The target is an archaeal JAB domain-containing protein.

Target sequence: MITAIDADLLEAINESSRSCFPDEFLCMLTATEGVIDEMLLLPGTVYGDSHSFLNEWMAPIGLNPIGTVHSHPGYSNEPSEADLQYFSNMGGVHIITCLPYDEGSWKAYDSAGRALRLEIRR

Starting nanobody, numbered sequentially along the chain: QLQLVESGGGLVQAGGSLRLSCTASGFAELMGWFRQGPGKEREFVASIVSSGGSTYYADSVKGRFTISRDNAKNTLYLQMNSLKSEDTAVYYCAALRRGRGRGMLYEFYWGKGTRVTVSS

Here is the predicted structure of the unmutated complex.
């Protein structure tokens, strides 16, 4: 089960989110032994689209994304209705970060939109 | 940045053949072809793993299309035979390369695409 996120990855996510501002940053996440530790940078797919066409492509090289992260251009990391639909469609663990894009401004959710507590692993 | 340049698209009659090429500016661990028909979402066509050459095909093209790769030239090919009108699309070369940034595992790259039109 996913229990933690790597501190360096979280900083990379927040730095990417700051660089994309005011546009939303979006990527998929992978984990090792329950720790989210790497991200997969996606092509310019519209947020909310199905990424199912990528699943057939990634399986041959052993990539198995376990969730997603995206940024909000405001100060709320609460999911919208569109976010909740996206989480339900994708499954897994989902992270939202928001301004000011730091260790205090993110939250994790399951596919049903329920908040998850993830530790920051240093 | 990895650059991908497709070529070989054009107009062809149904039942005909066409060969697409994609030249990459560097190595990628996985390469493949996607396509987007009019009013449709982009869909997977075929992929090839750089090491070992394992290939994968969408059901809709299996037996008609052949993906291949020349690693020395960083060039990807798609041989399309027995073309049908539903194969009309913009075909995109795609690559998945190990990322260089912190916290990145792989980065996706797309080419600009090459148009294939299959007339009846």
């Amino acid at each position: 089960m996913i229990t933690a996120i790597d501190a360096d990855l979280l900083e990379a996510i927040n730095e990417s989110s700051r660089s994309c501002f005011p546009d939303e940053f979006l990527c998929m996440l992978t984990a090792t032994e329950g720790v989210i530790d790497e991200m997969l940078l996606l092509p310019g797919t519209v947020y909310g689209d199905s990424h199912s066409f990528l699943n057939e492509w990634m399986a041959p090289i052993g990539l198995n994304p376990i969730g997603t992260v995206h940024s909000h251009p405001g100060y709320s990391n609460e999911p919208s209705e569109a976010d909740l639909q996206y989480f339900s469609n994708m499954g897994g663990v989902h992270i939202i970060t928001c301004l000011p894009y730091d260790e205090g401004s993110w939250k994790a959710y399951d596919s049903a939109g329920r908040a998850l507590r993830l530790e920051i692993r240093r | 940045q990895l650059q991908l340049v497709e070529s070989g698209g054009g107009l062809v009659q149904a039942g005909g053949s066409l060969r697409l090429s994609c030249t990459a500016s560097g190595f990628a661990e996985l390469m493949g072809w996607f396509r987007q028909g009019p009013g449709k979402e982009r869909e997977f066509v075929a992929s090839i793993v750089s090491s070992g050459g394992s290939t994968y095909y969408a059901d809709s093209v299996k037996g008609r299309f052949t993906i291949s790769r020349d690693n020395a030239k960083n060039t990807l090919y798609l041989q399309m035979n027995s073309l049908k009108s539903e194969d009309t699309a913009v075909y995109y070369c795609a690559a998945l390369r190990r990322g260089r940034g912190r916290g990145m595992l792989y980065e996706f790259y797309w080419g600009k695409g090459t148009r294939v039109t299959v007339s009846s």

All structures here are computed rather than measured, as is every verdict on whether a mutation strengthens, weakens or preserves binding.

## Design 1: Y106R

Binder Tyr106 lies against the target's Leu40 and Leu63, with its backbone hydrogen-bonded to that of Leu41. Changing it to arginine has a large positive predicted effect, and this design becomes the parent.

Arg106 keeps the Leu63 contact and the Leu41 bond, adding a salt bridge to target Glu38 and a backbone bond to Met39. Arginine probably suits the spot because its long aliphatic stem can follow the leucine surface while its tip reaches the acid. The gain comes despite the loss of binder Arg102's salt bridge to target Asp8.

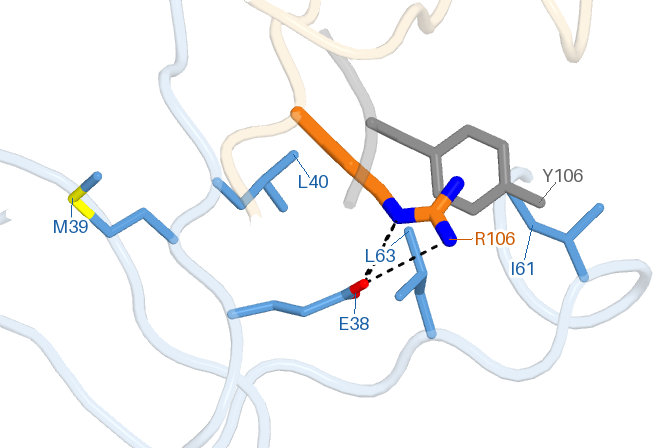
Y106R, with the old side chain in gray, the new one in orange, and target Glu38, Met39, Leu40 and Leu63 in blue. Here and below, any dashes link polar atoms that lie close in one sampled model; the text follows the consensus of the predictions, so the two can differ.

## Design 2: R106Y+F108Y

Arg106, the partner of target Glu38, returns to tyrosine. Binder Phe108, which sits among target Leu42, Pro43, Leu54 and Trp57, gains a hydroxyl. The predicted effect is strongly negative, and the nanobody can no longer be placed reliably. Undoing the first mutation may be reason enough, so the cost of the hydroxyl is unknown.

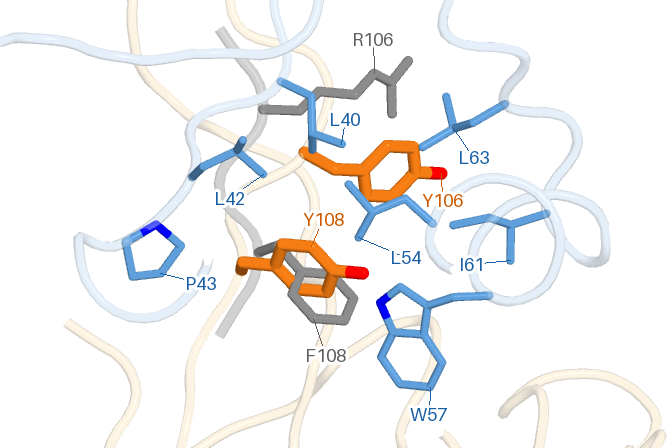
R106Y+F108Y beside target Leu40, Leu42, Pro43, Trp57 and Leu63.

## Design 3: G101S+G103T+M104K

Neither binder glycine has a lasting contact with the target, while Met104 touches target Glu38 and bonds to the Met39 backbone. Together the mutations have a negative predicted effect.

Ser101 and Thr103 find no steady partners, and Lys104 keeps only the backbone bond, forming no salt bridge. The loop may miss the flexibility of its glycines, but the contacts explain little.

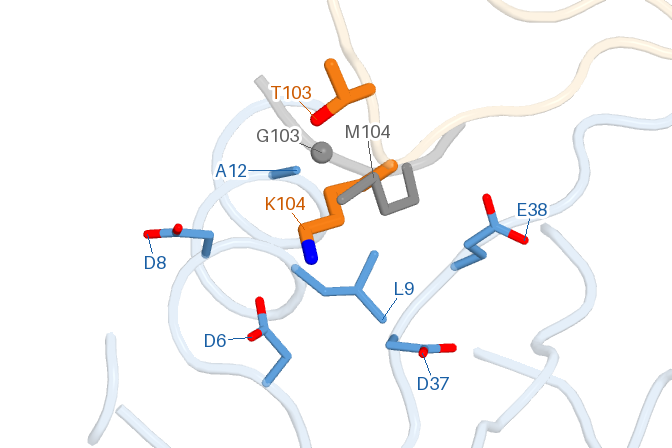
G103T+M104K near target Asp8, Leu9, Ala12, Asp37 and Glu38.

## Design 4: A94F+L105I+F108L

In the parent, Ala94 touches target Trp57, Leu105 rests on Met39, and Phe108 meets Leu42, Pro43, Leu54 and Trp57. The predicted effect is positive, and all three mutations are carried forward.

Phe94 now reaches target Ile61, and Ile105 spans Met39 and Leu41. Leu108 gives up Leu54 but holds the other contacts. Enlarging one hydrophobic residue while shrinking another may fit this nonpolar surface better, though no single mutation can take the credit.

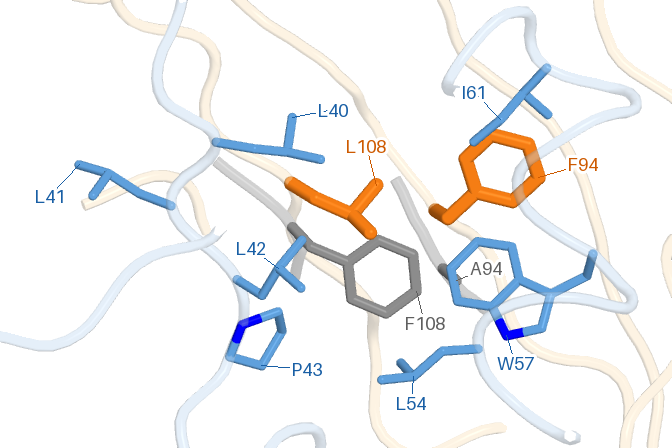
A94F+F108L with target Leu42, Pro43, Leu54, Trp57 and Ile61.

## Design 5: S47D+I105V+L108I

Binder Ser47 grazes target Ile61, Ile105 covers Met39 and Leu41, and Leu108 lies against Leu42, Pro43 and Trp57. Here the predicted effect is sharply negative, with no dependable model of the complex. A carboxylate beside Ile61 could be costly to desolvate, and a β-branched residue at 108 might fit poorly, but neither can be separated from the shortening at 105.

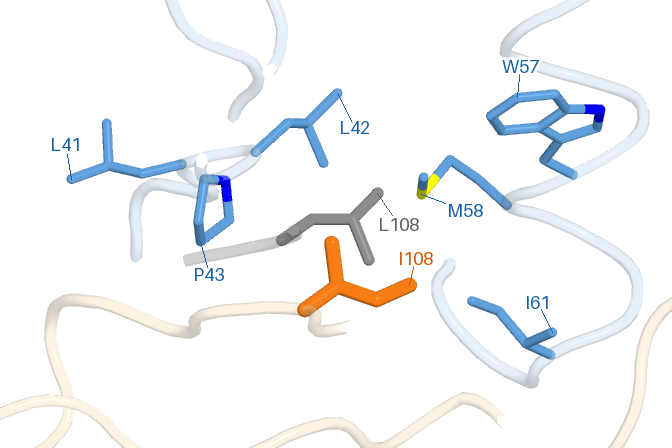
L108I among target Leu41, Leu42, Pro43 and Trp57.

## Design 6: I105L+R106Y

Two binder residues revert to their starting identities: Ile105, on target Met39 and Leu41, and Arg106, paired with Glu38. The result is a large negative predicted effect, and the binding mode becomes uncertain. As in design 2, tyrosine cannot supply the salt bridge, which makes position 106 the likelier cause.

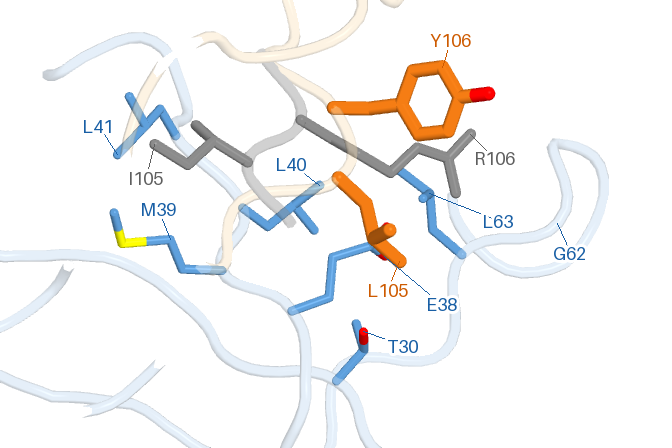
I105L+R106Y overlaid on the parent's pose, with target Glu38, Met39, Leu40, Leu41 and Leu63.

## Design 7: L30D+R106S+L108D

Aspartates replace binder Leu30, which touches target Ile61, and Leu108, which touches Leu42, Pro43 and Trp57. Serine replaces the arginine facing target Glu38. The predicted effect is heavily negative, and no convincing complex emerges. Putting charges against hydrophobic surface while removing a salt bridge plausibly does harm in several places.

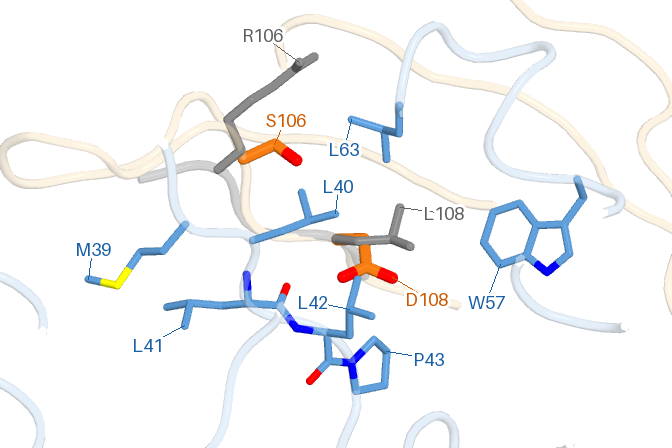
R106S+L108D superimposed on the parent's pose, near target Met39, Leu41, Leu42, Pro43 and Trp57.

## Design 8: L96Y+R102F+Y109R

Binder Leu96 contacts target Leu63, Arg102 lies on Ala12 and pairs with Glu15, and Tyr109 just brushes Pro43. This combination is strongly negative in its predicted effect. With no trustworthy placement to inspect, crowding at Leu63 and loss of the Glu15 salt bridge remain only possible explanations.

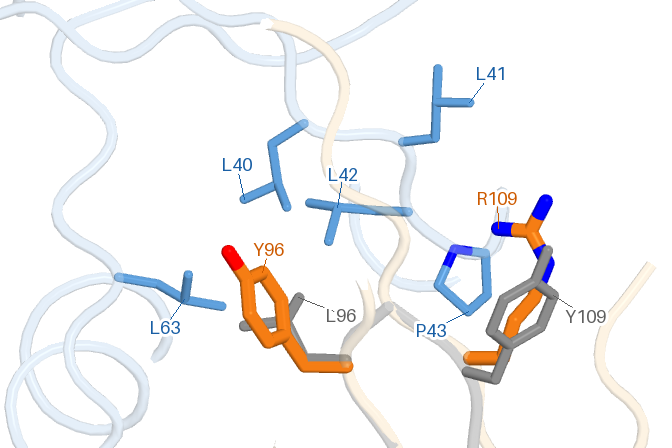
L96Y+Y109R with target Leu40, Leu41, Pro43 and Leu63.

## Design 9: F94V+L108Y

The binder's Phe94, on target Ile61, shrinks to valine, while Leu108, beside Leu42, Pro43 and Trp57, grows to tyrosine. A large negative predicted effect follows, and the complex is poorly defined. Both designs with Tyr108 end this way, suggesting that the site dislikes a long, polar-tipped ring, although each carries a second mutation.

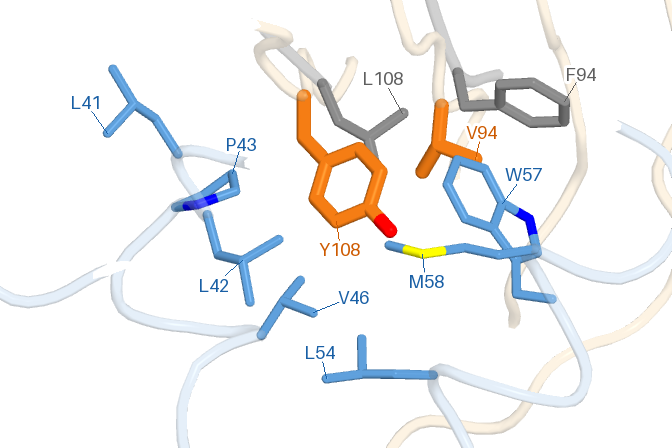
F94V+L108Y near target Leu42, Pro43, Val46, Leu54 and Trp57.

## Design 10: Y56M+M104D

Binder Tyr56 rests on target Pro60. Met104, in this parent, touches target Asp8 and Leu9 and bonds to the Met39 backbone. The predicted effect is about neutral, so the parent stays.

Met56 still covers Pro60, and Asp104 keeps the backbone bond while lying against Glu38. That an acid is tolerated beside another acid suggests that position 104 works largely through its main chain.

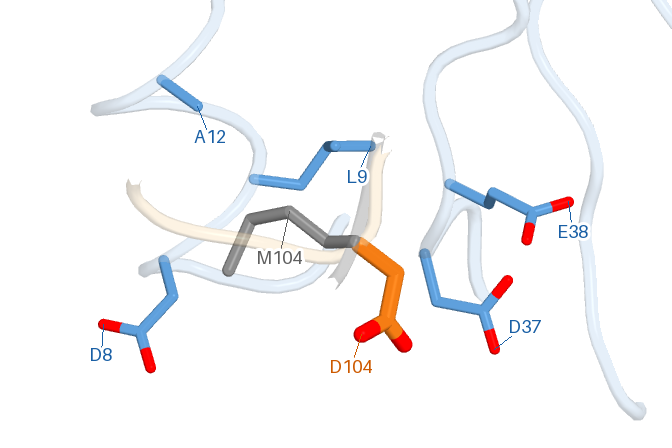
M104D with target Asp8, Leu9, Asp37 and Glu38.

## Design 11: G32I

Binder Gly32, which makes no persistent target contact, becomes isoleucine. On its own, this mutation has a strongly negative predicted effect and leaves no reliable docking. The parent's contacts do not explain it. Perhaps a bulky side chain here disturbs the nanobody's own packing, or takes space needed by target Trp57 and Ile61.

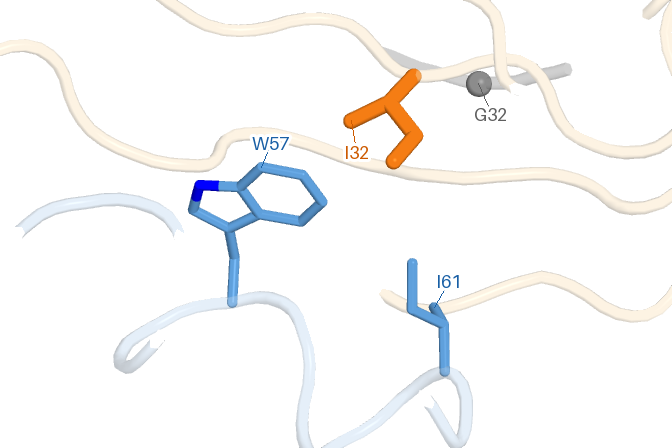
G32I beside target Trp57 and Ile61.

## Design 12: G103K+I105R+R106M

In the parent, Gly103 skims target Glu38, Ile105 lies across Met39 and Leu41, and Arg106 makes the Glu38 salt bridge. The predicted effect of changing all three is large and negative.

The nanobody shifts on the target. Lys103 pairs with target Asp6 and Arg105 takes over Glu38, while Met106 bonds to the backbone of Leu41 but no longer Met39. New salt bridges apparently do not make up for rearranging the loop along the target strand.

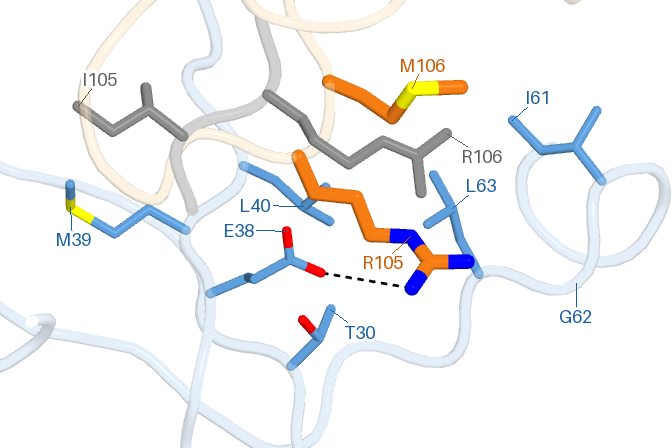
I105R+R106M with target Glu38, Met39, Leu40 and Leu63.

## Design 13: Y56R+M104R

Arginines replace binder Tyr56, on target Pro60, and Met104, on Asp8 and Leu9. The pair has a positive predicted effect and gives the new parent.

Arg56 stays on Pro60. Arg104 keeps its backbone bond and forms salt bridges with target Asp37 and Glu38, and binder Arg106 gains a hydrogen bond to the backbone of target Gly62. Matching the acidic patch is a plausible contribution, but the two mutations are not tested separately here.

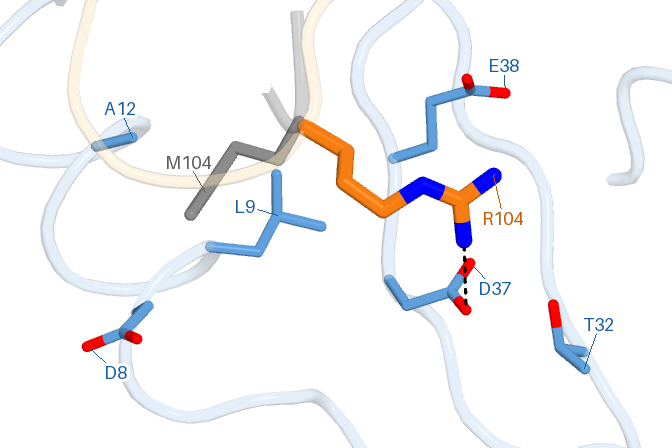
M104R near target Asp8, Leu9, Asp37 and Glu38.

## Design 14: R56D+G103V

Binder Arg56 contacts target Pro60, and Gly103 now makes only glancing contact with Asp8. The predicted effect is positive, and both mutations pass into the parent.

Asp56 hardly reaches Pro60, whereas Val103 settles against Asp8, Leu9 and Ala12 on the target helix. This added packing seems the likelier source of the gain, though the charge reversal at 56 may contribute. Simply having a side chain at 103 is no guarantee, since threonine and lysine appeared in combinations that lost ground.

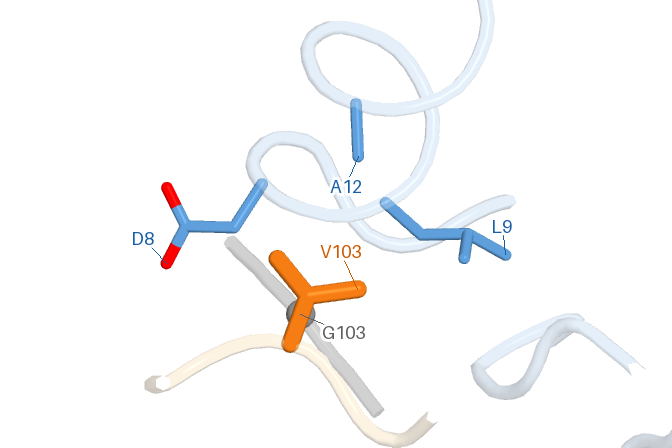
G103V with target Asp8, Leu9 and Ala12.

## Design 15: F94A+L108P

Binder Phe94 touches target Ile61. Leu108 contacts Leu42, Pro43 and Trp57, and its backbone bonds to target Leu41. With alanine and proline in their places, the predicted effect is strongly negative.

The nanobody moves, Ala94 meets Trp57 instead of Ile61, and Pro108 touches only Leu41 and Pro43. The backbone bond is gone, as expected for a residue with no amide hydrogen, and that loss probably compounds the reduced packing.

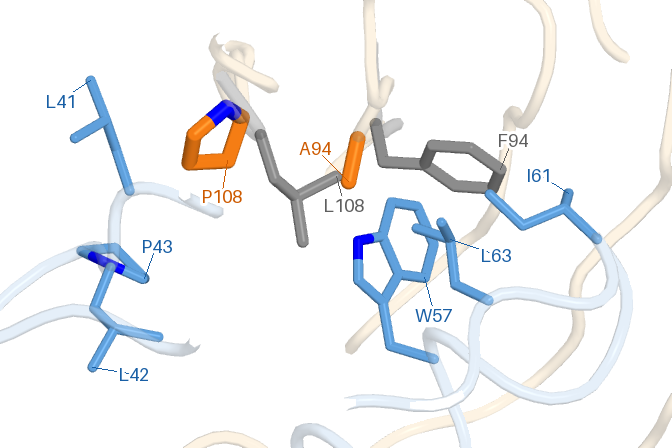
F94A+L108P among target Leu41, Leu42, Pro43, Trp57 and Ile61.

## Design 16: D56Y+F94A+L108F

Three binder positions regain their starting residues: Asp56, at the edge of target Pro60; Phe94, on Ile61; and Leu108, on Leu42, Pro43 and Trp57. The reversion has a negative predicted effect.

Tyr56 recovers Pro60 and Phe108 makes the same contacts as leucine, but Ala94 trades Ile61 for Trp57, and Arg106 loses its bond to target Gly62. Read alongside design 4, this suggests that Phe94 with Leu108 is the better-fitting pair.

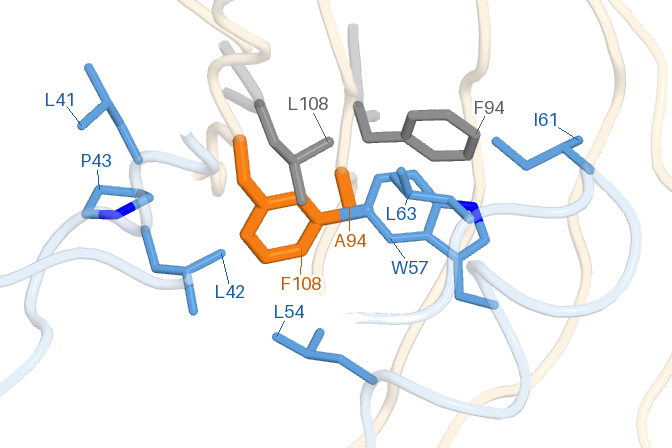
F94A+L108F with target Leu42, Pro43, Trp57 and Ile61.

## Design 17: R104S

Binder Arg104, salt-bridged to target Asp37 and Glu38, is cut back to serine. The predicted effect is essentially neutral, and the parent is kept.

Ser104 retains the backbone bond to Met39 and hydrogen-bonds to Glu38, which also picks up a salt bridge from binder Arg98. The Arg104 salt bridges therefore look dispensable, perhaps because these contacts compensate, and that cautions against crediting them for design 13.

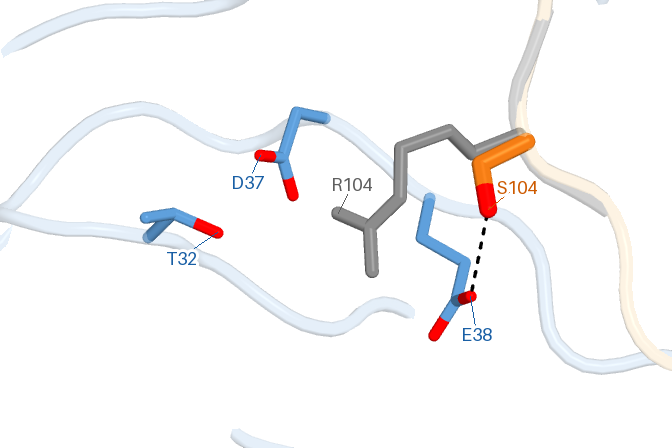
R104S beside target Thr32, Asp37 and Glu38.

## Design 18: D56M+R106E+L108V

Binder Asp56 lightly touches target Pro60, Arg106 engages Glu38, Leu40 and Gly62, and Leu108 meets Leu42, Pro43 and Trp57. The predicted effect comes out negative.

Met56 lies on Pro60, but Glu106 puts a like charge beside Glu38, and Val108 loses Pro43 and Trp57. Either could account for the decline. Both positions keep their backbone bonds to the target strand, which may limit the damage.

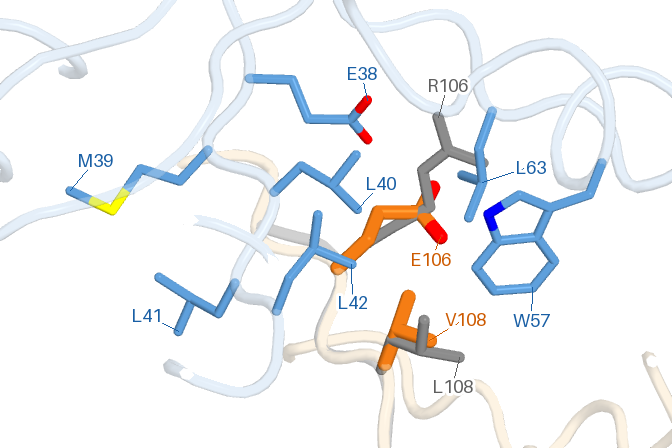
R106E+L108V with target Glu38, Met39, Leu41, Leu42 and Trp57.

## What the predictions favor

The best design overall is design 14, which carries Y56D+A94F+G103V+M104R+L105I+Y106R+F108L. Its predicted binding is far better than that of the starting nanobody, and its interface is modelled with confidence.

Final sequence: QLQLVESGGGLVQAGGSLRLSCTASGFAELMGWFRQGPGKEREFVASIVSSGGSTDYADSVKGRFTISRDNAKNTLYLQMNSLKSEDTAVYYCFALRRGRGRVRIRELYWGKGTRVTVSS

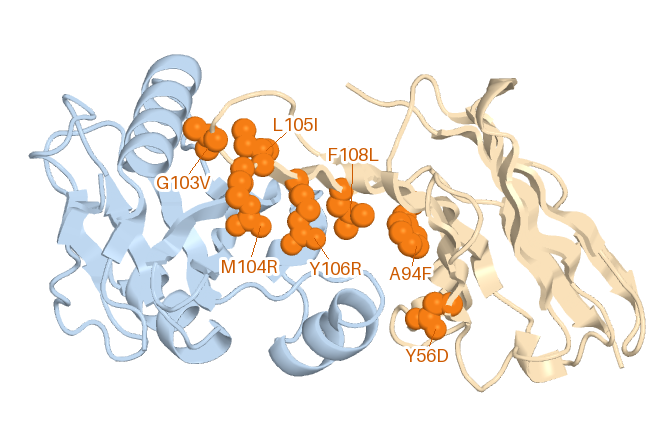
The whole final complex, with the target in pale blue, the binder in pale orange, and side chains that differ from the start as orange spheres.

The predictions favor a binder loop running along the target strand, with the backbones of residues 104, 106 and 108 hydrogen-bonded to target Met39 and Leu41. The clearest side-chain preference is arginine at binder position 106, facing target Glu38. Position 104 is more permissive, with serine serving about as well as arginine, and position 56 shows no clear preference.

Around that strand, the models favor hydrophobic side chains of suitable size: binder Val103 on the target helix at Leu9 and Ala12, Ile105 across Met39 and Leu41, Phe94 on Ile61, and Leu108 against Leu42, Pro43 and Trp57. All arrived in combinations, so their individual worth is less certain. Binder Leu30, Phe34, Phe44, Leu96 and Trp110 complete the nonpolar face.

The predictions argue directly against replacing binder Gly32 with a residue as bulky as isoleucine. From combined mutations, they also disfavor giving up Arg106, placing acids against the target's hydrophobic surface, and using proline, tyrosine or β-branched residues at 108. Extra salt bridges are not expected to help when they come at the price of the loop's fit along the strand.